How does a small protein hold on to the edge of a β-sheet? This site on steroid delta-isomerase from Maribacter sp. offers a strand with backbone groups available for hydrogen bonding, and greasy side chains set among charged ones. A binder has to replace the water along that backbone while fitting its own side chains into a mixed surface.

The target sequence is: MGKTVIDQEQIAIGDKQFQQVAIYEVDGLINSMTFIKDMSINEDPEIPVQQQLEGYNTKDINAFLEPYAKNVKVYGANGELRTEGIENMRNGYDRFFSTTPNLHCEIKNRIVIGNIVIDEEFITVNGDSYTVIGIYEIENNKIAKVTFLH

We start from this 92-residue minibinder: DRGLEIQTARYNFDKDGFLTTAELDARINKKYIDENSEYVKEKAKEFGGTATVEPVEDDSDDEDEQKLLIKLTPKNPESSKNIIALLYIIDL

Modelled complex:
Amino acid sequence: MGKTVIDQEQIAIGDKQFQQVAIYEVDGLINSMTFIKDMSINEDPEIPVQQQLEGYNTKDINAFLEPYAKNVKVYGANGELRTEGIENMRNGYDRFFSTTPNLHCEIKNRIVIGNIVIDEEFITVNGDSYTVIGIYEIENNKIAKVTFLH
Amino acid sequence: DRGLEIQTARYNFDKDGFLTTAELDARINKKYIDENSEYVKEKAKEFGGTATVEPVEDDSDDEDEQKLLIKLTPKNPESSKNIIALLYIIDL
């Protein structure tokens, strides 16, 4: 079973300083390393992520999709493209919401770096619970890319 | 200063621990796209790999900035370390 390790780092190289987040996916060996560098942005990336979380927890498909970009791309752990486009998301989540009476997502931990929000999500689906890491990339006040790591 | 800025670097490894690909999300002033694309490809070849540079469609209103996806692939396992080091050379 694979593990995900997320580390926040303050990096100093010579007279340069910056923050970064390192994400490691490990299954015996490191399968993947991702380094995300902090950068200035003019928008609050948490806003669209909170909006979709509220829609998710109320199973309101229109509220859930509102903060997503029309061409959003959703990926799995190994770079697998799971869903492309907001209408494909609508089809999948509308069915999911209508067939899942006991649905709740609790954010256990959140890291914000640049235009990226990384959430540790504790999700309850009809009495079963699991954790997933959601990585949300925001552009123009919309969620343009999501990556889910298990 | 080339104006190429790397936001995210993702490194993927095979079961033996050798690099399979590195994917770099970058930004650049549109004026310098062709020059930097050729430079990155040339440096990848020098360091024992190949590079592709693809523009990414962007809804941004920033007329002067272009997002790029740079993909680096080592030609053989011995080149993995060199390709990883290339990130620090092209992030100028």

Every structure and outcome here comes from computed predictions of the interface, and none from a measured affinity.

In the starting model, the binder's first strand runs antiparallel to the target's strand. Binder Gln7, Ala9, Tyr11 and Phe13 make backbone hydrogen bonds with target Lys37, Phe35, Met33 and Asn31, respectively. Each round begins from the best design so far and is judged against it.

## Round 1: a hydroxyl group

What happens if we change binder Tyr11 to Phe? Computed binding goes up, and we keep the substitution. Either ring lies against target Met33 and Phe35, and the backbone bond to Met33 persists. The contacts alone do not explain the gain, but these nonpolar partners plausibly prefer a ring with no hydroxyl to strip of water.

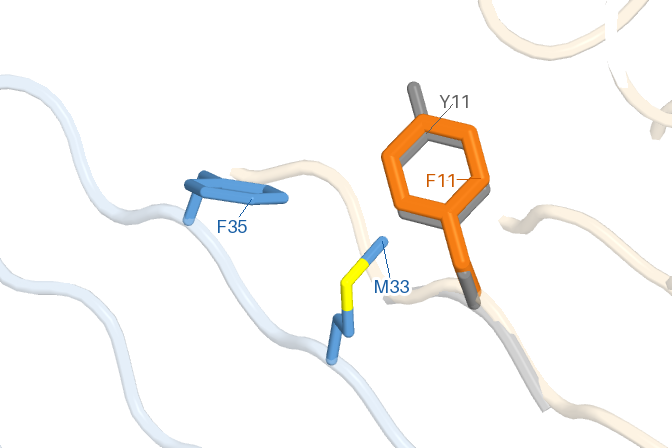
Binder Tyr11 to Phe beside target Met33 and Phe35, with the old side chain gray, the new one orange and target residues blue. These views use one predicted model apiece and draw its polar contacts as dashes; the text goes by what most predictions agree on, which may be fewer bonds.

## Round 2: adjacent strand positions

Now suppose we change binder Gln7 to Arg and Thr8 to Ile: which way does it go? The predicted effect is positive, and both are carried forward.

Arg7 retains the backbone bond to target Lys37 and the contact with Met39, though glutamine's hydrogen bond to Asn115 is lost in this model. Where Thr8 only grazes the target, Ile8 rests against target Ile36. Isoleucine suits both a strand and a greasy neighbour, which may help, but we cannot divide the credit between the substitutions.

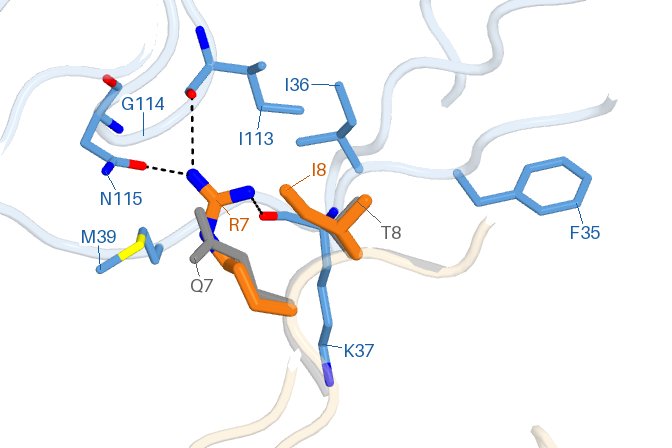
Binder Gln7 to Arg and Thr8 to Ile, near target Ile36, Lys37, Met39 and Asn115.

## Round 3: the second helix

What about Lys81 to Pro and Leu87 to Gln, in the binder's second helix? The pair is expected to reduce affinity, so we leave it behind. Neither position touches the target consistently, before or after, so contacts give no explanation. Proline lacks the backbone NH used in helical hydrogen bonds and might disturb the helix.

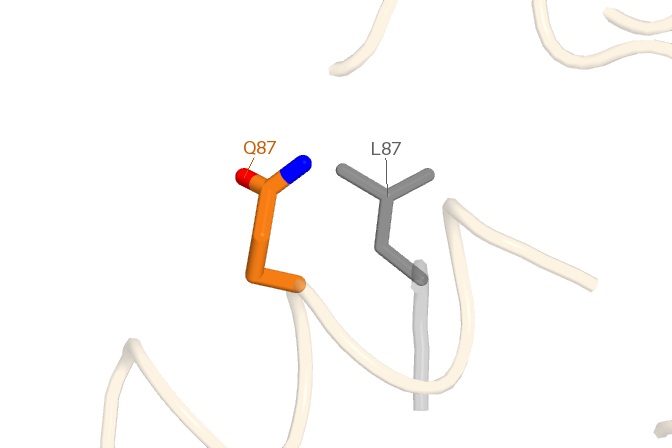
Binder Leu87 to Gln, with no target residue near enough to draw.

## Round 4: two aromatic rings

How does the binder fare with Arg7 to Phe and Phe13 to Tyr? Computed binding goes down sharply, and the binder can no longer be placed reliably. The original residues hold opposite ends of the paired strand, Arg7 against target Met39 and Phe13 against Asn31 and Met33. Either end might be disturbed, and we cannot tell which.

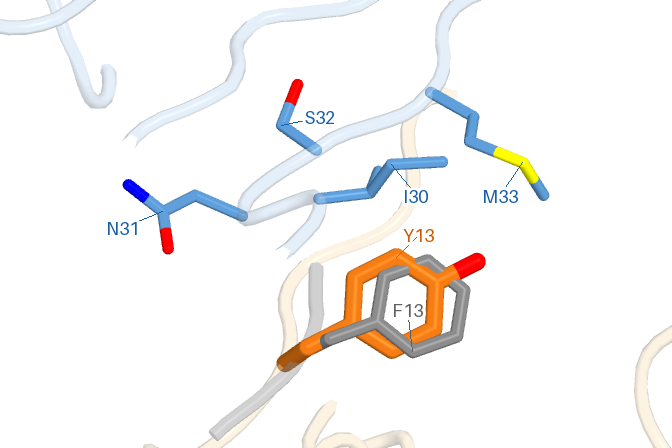
Binder Phe13 to Tyr, overlaid on the earlier design's pose beside target Ile30, Asn31, Ser32 and Met33.

## Round 5: strand and helix together

What if binder Thr21 to Ile, in the second strand, accompanies Lys81 to Pro and Leu87 to Gln? The predicted effect is again negative. None of these positions has a lasting target contact in either design. Elsewhere, binder Ile8 reaches target Ile116 and binder Asn12 hydrogen-bonds to target Ser32, so notice that new contacts need not mean a better design.

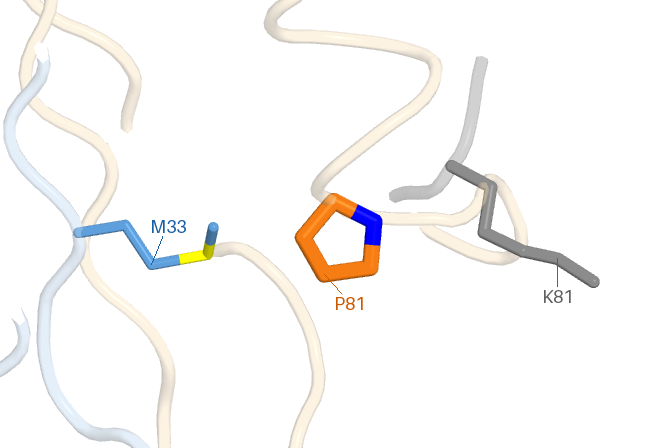
Binder Lys81 to Pro near target Met33, with the old binder laid onto the new pose.

## Round 6: serines and an arginine

Where do binder Ala9 to Ser, Phe11 to Ser and Lys67 to Arg take us? They are expected to reduce affinity greatly, and no dependable complex emerges. Beforehand, Ala9 pairs with target Phe35, Phe11 covers Met33 and Phe35, and Lys67 forms a salt bridge with Glu139. Arginine keeps the charge while serine cannot replace a ring, making position 11 a reasonable but unproven suspect.

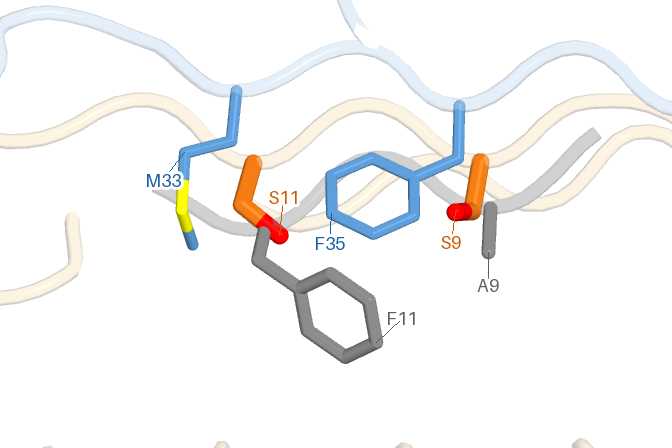
Binder Phe11 to Ser and Ala9 to Ser, with target Met33 and Phe35.

## Round 7: charged side chains

What would you expect from binder Ile6 to Arg, Ala9 to Lys and Tyr88 to Glu? The predicted effect is strongly negative, and the binder's position becomes uncertain. In the best design so far, Ile6 brushes target Lys37, Ala9 sits across from Phe35, and Tyr88 leans on Ile13. Charges beside those last two nonpolar residues could be costly, though no single cause is isolated.

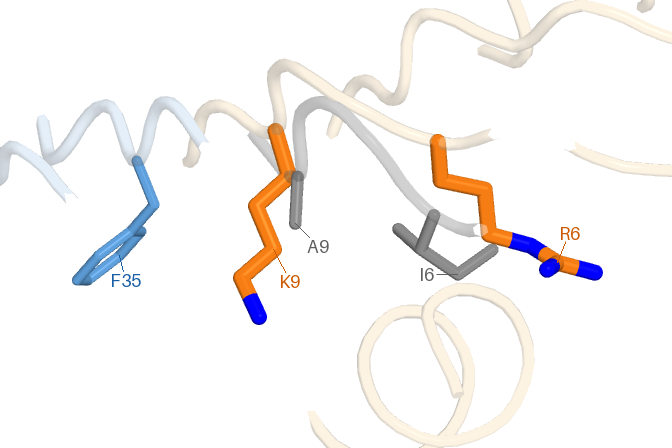
Binder Ala9 to Lys and Ile6 to Arg, with target Phe35.

## Round 8: positions 7, 12 and 13

Take binder Arg7 to Met, Asn12 to Tyr and Phe13 to Gln: what follows? Computed binding goes far down, with no trustworthy arrangement left to inspect. Asn12 only skims target Asn31 and Ser32, whereas Arg7 and Phe13 supply both backbone pairing and side-chain packing. Those two seem to have more to lose, although a bulky Tyr12 could also interfere.

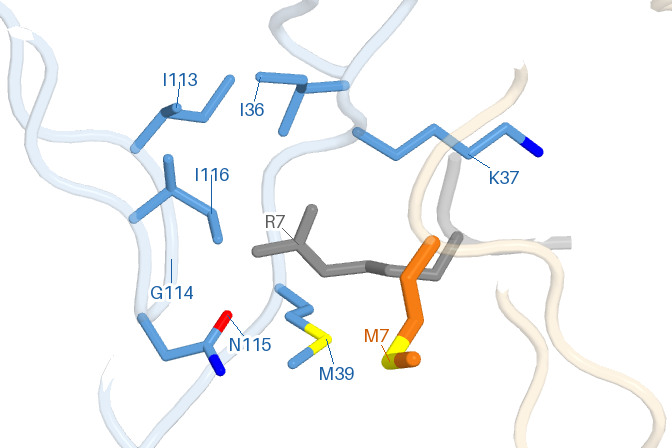
Binder Arg7 to Met, near target Ile36, Lys37, Met39 and Asn115.

## Round 9: lysine and valine

Do binder Arg10 to Lys and Phe13 to Val help or hurt? Together they are expected to reduce affinity. Lys10 touches target Thr34, and the close approach of Arg10 to the similarly charged target Lys145 disappears. Val13 keeps its backbone bond and packing with target Asn31 but falls short of Met33. That loss may outweigh any relief from repulsion.

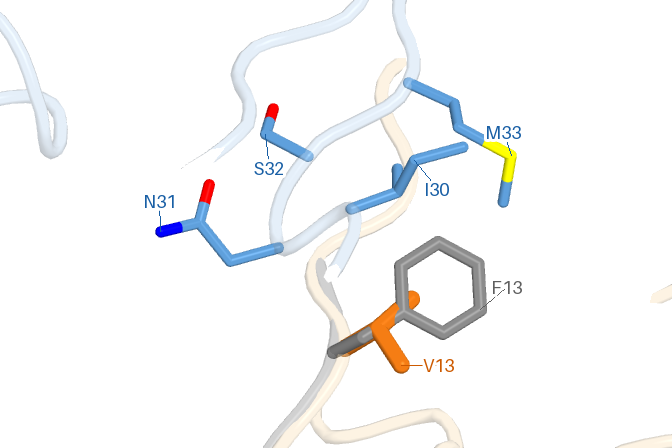
Binder Phe13 to Val beside target Ile30, Asn31, Ser32 and Met33.

## Round 10: from strand to loop

How about binder Ile8 to Leu, Phe13 to Tyr and Lys15 to Phe? The predicted effect is negative and large, and the model cannot settle on a bound position. Before the change, Ile8 meets target Ile36, Phe13 meets Asn31 and Met33, and loop residue Lys15 hardly reaches Leu29. Tyr13 also appears in round 4, suggesting an unwelcome hydroxyl, but both times it has company.

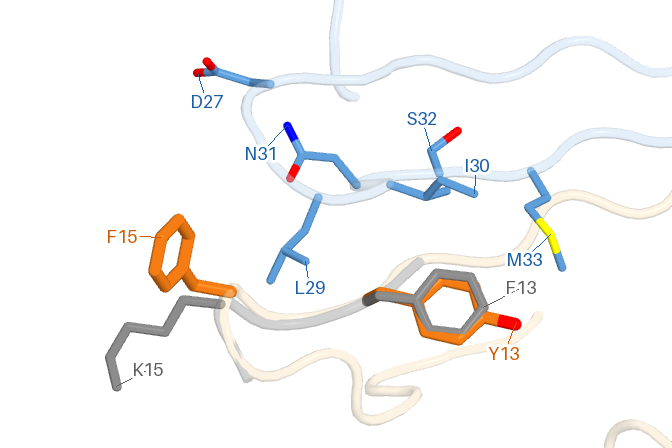
Binder Phe13 to Tyr and Lys15 to Phe, overlaid on the earlier design's pose near target Leu29, Asn31 and Met33.

## Round 11: positions 6, 7 and 10

What comes of binder Ile6 to Asn, Arg7 to His and Arg10 to Tyr? Computed binding goes down steeply, leaving the new contacts unknown. Removing the positive charge near target Lys145 might sound attractive. However, we also replace Arg7, which lies along target Met39, and Ile6, which scarcely contacts Lys37 but favors strand structure more than asparagine does. Any of these could contribute.

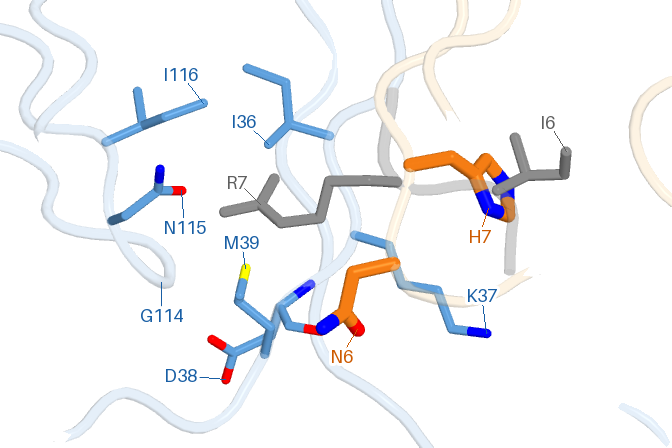
Binder Arg7 to His and Ile6 to Asn, overlaid on the earlier design's pose near target Lys37, Asp38, Met39 and Asn115.

## Round 12: methionine and serine

And if we combine just Arg7 to Met and Ala9 to Ser on the binder? This is expected to reduce affinity substantially, and it yields no reliable placement. The original residues pair with the backbone of target Lys37 and Phe35. Their replacements could in principle make the same bonds, so side-chain identity appears to matter at one or both positions.

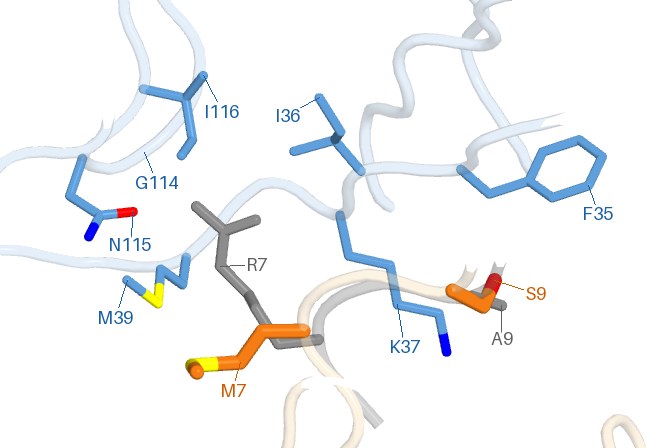
Binder Arg7 to Met and Ala9 to Ser, with target Phe35, Lys37, Met39 and Asn115.

## Round 13: position 13 alone

What does binder Phe13 to Gln do by itself? Its predicted effect is strongly negative. Gln13 still pairs with and touches target Asn31, and binder Asn12 gains a hydrogen bond to target Ser32, but position 13 loses its contact with Met33. Valine loses the same contact in round 9. We can infer that covering this methionine is an important part of the phenyl ring's job.

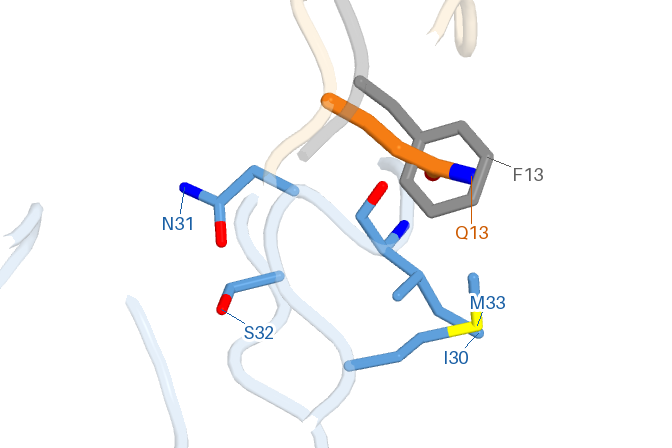
Binder Phe13 to Gln beside target Ile30, Asn31, Ser32 and Met33.

## Round 14: position 12 alone

Going from polar to nonpolar, how does binder Asn12 to Leu turn out? Computed binding goes down. Leucine turns a glancing contact with target Ser32 into packing, and binder Ile8 picks up target Ile116, so the contacts do not account for the decline. Perhaps a small polar serine offers little reward for a greasy partner.

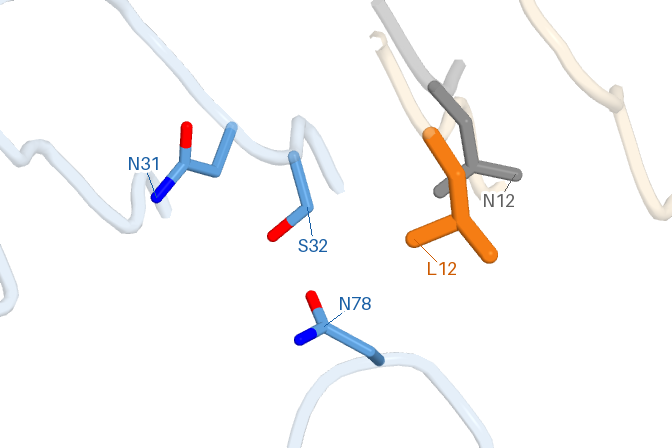
Binder Asn12 to Leu, with target Asn31, Ser32 and Asn78.

## Round 15: loop and helix together

What happens with Lys75 to Glu and Asn76 to Ser in a binder loop, plus Leu87 to Gln in the helix? Computed binding goes up, and all three join the best design so far.

The loop positions have no stable target contact before or after. Gln87, unlike the leucine, lies against target Phe35 and hydrogen-bonds to Lys37, fitting a side chain with a nonpolar stem and a polar tip. Binder Ala9 also gains packing with target Phe35, and binder Ile84 with Met33.

Gln87 makes no such contacts in rounds 3 and 5, where Pro81 is present. The proline may hinder it, or the loop substitutions may help position the helix, so glutamine alone cannot claim the gain.

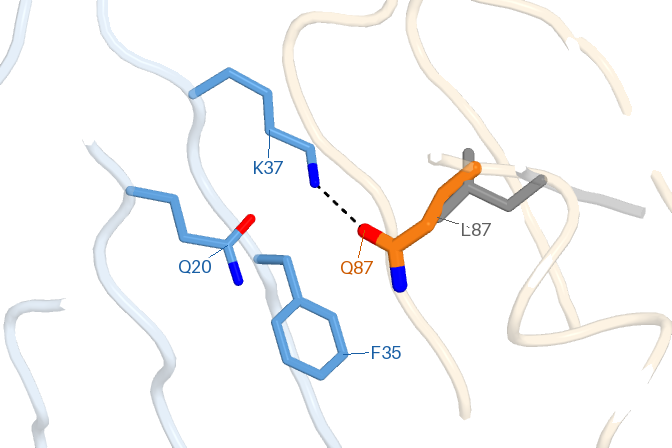
Binder Leu87 to Gln, with target Gln20, Phe35 and Lys37.

## Round 16: position 9 alone

What is the effect of binder Ala9 to Arg? It is expected to reduce affinity severely, and no credible bound structure results. Alanine both pairs with target Phe35 and tucks its methyl group against it. A long, charged side chain probably fits poorly there, consistent with the lysine variant in round 7.

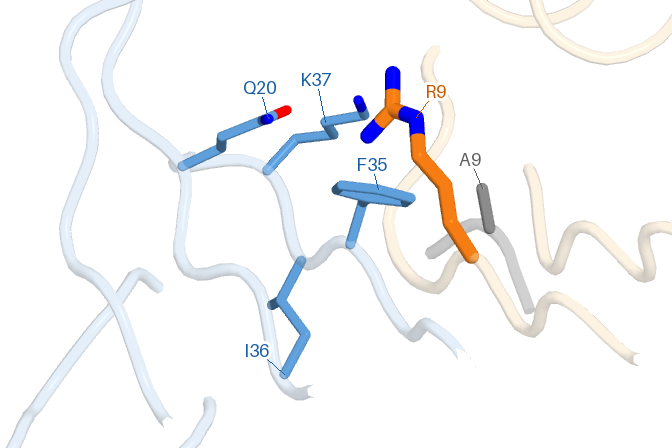
Binder Ala9 to Arg, overlaid on the earlier design's pose near target Gln20, Phe35, Ile36 and Lys37.

## The resulting design

The best design overall comes from round 15 and carries Gln7 to Arg, Thr8 to Ile, Tyr11 to Phe, Lys75 to Glu, Asn76 to Ser and Leu87 to Gln. Its computed binding is far above that of the start, and its interface is predicted with confidence.

Its sequence is: DRGLEIRIARFNFDKDGFLTTAELDARINKKYIDENSEYVKEKAKEFGGTATVEPVEDDSDDEDEQKLLIKLTPESPESSKNIIALQYIIDL

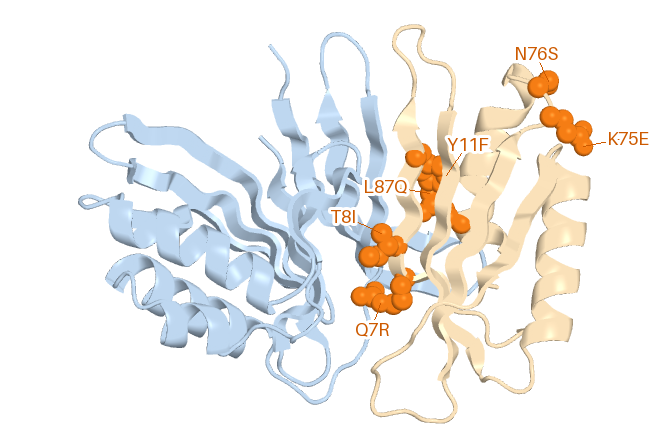
The final complex, with the target pale blue, the binder pale orange and side chains that differ from the start as orange spheres.

So what does this target want? The predictions favor a binder strand paired with target Asn31, Met33, Phe35 and Lys37, with nonpolar cover for Met33 and Phe35. Single substitutions give the clearest evidence: Phe over Tyr at binder position 11, Phe over Gln at 13, and small Ala over Arg at 9.

With less certainty, they favor binder Ile8 against target Ile36 and Ile116, Arg7 along Met39 with a hydrogen bond to Asn115 in the final model, and Gln87 reaching Phe35 and Lys37. In support, binder Ile84 touches target Met33, binder Tyr88 rests on target Ile13, Phe18 and Gln20, and binder Lys67 forms a salt bridge with target Glu139.

The predictions disfavor giving up the binder's Phe13, putting a long charged residue at 9, or placing Leu at 12. Serine at 9 or 11, proline at 81 and the tested replacements for Arg7 also look best avoided, though each appears only alongside other substitutions.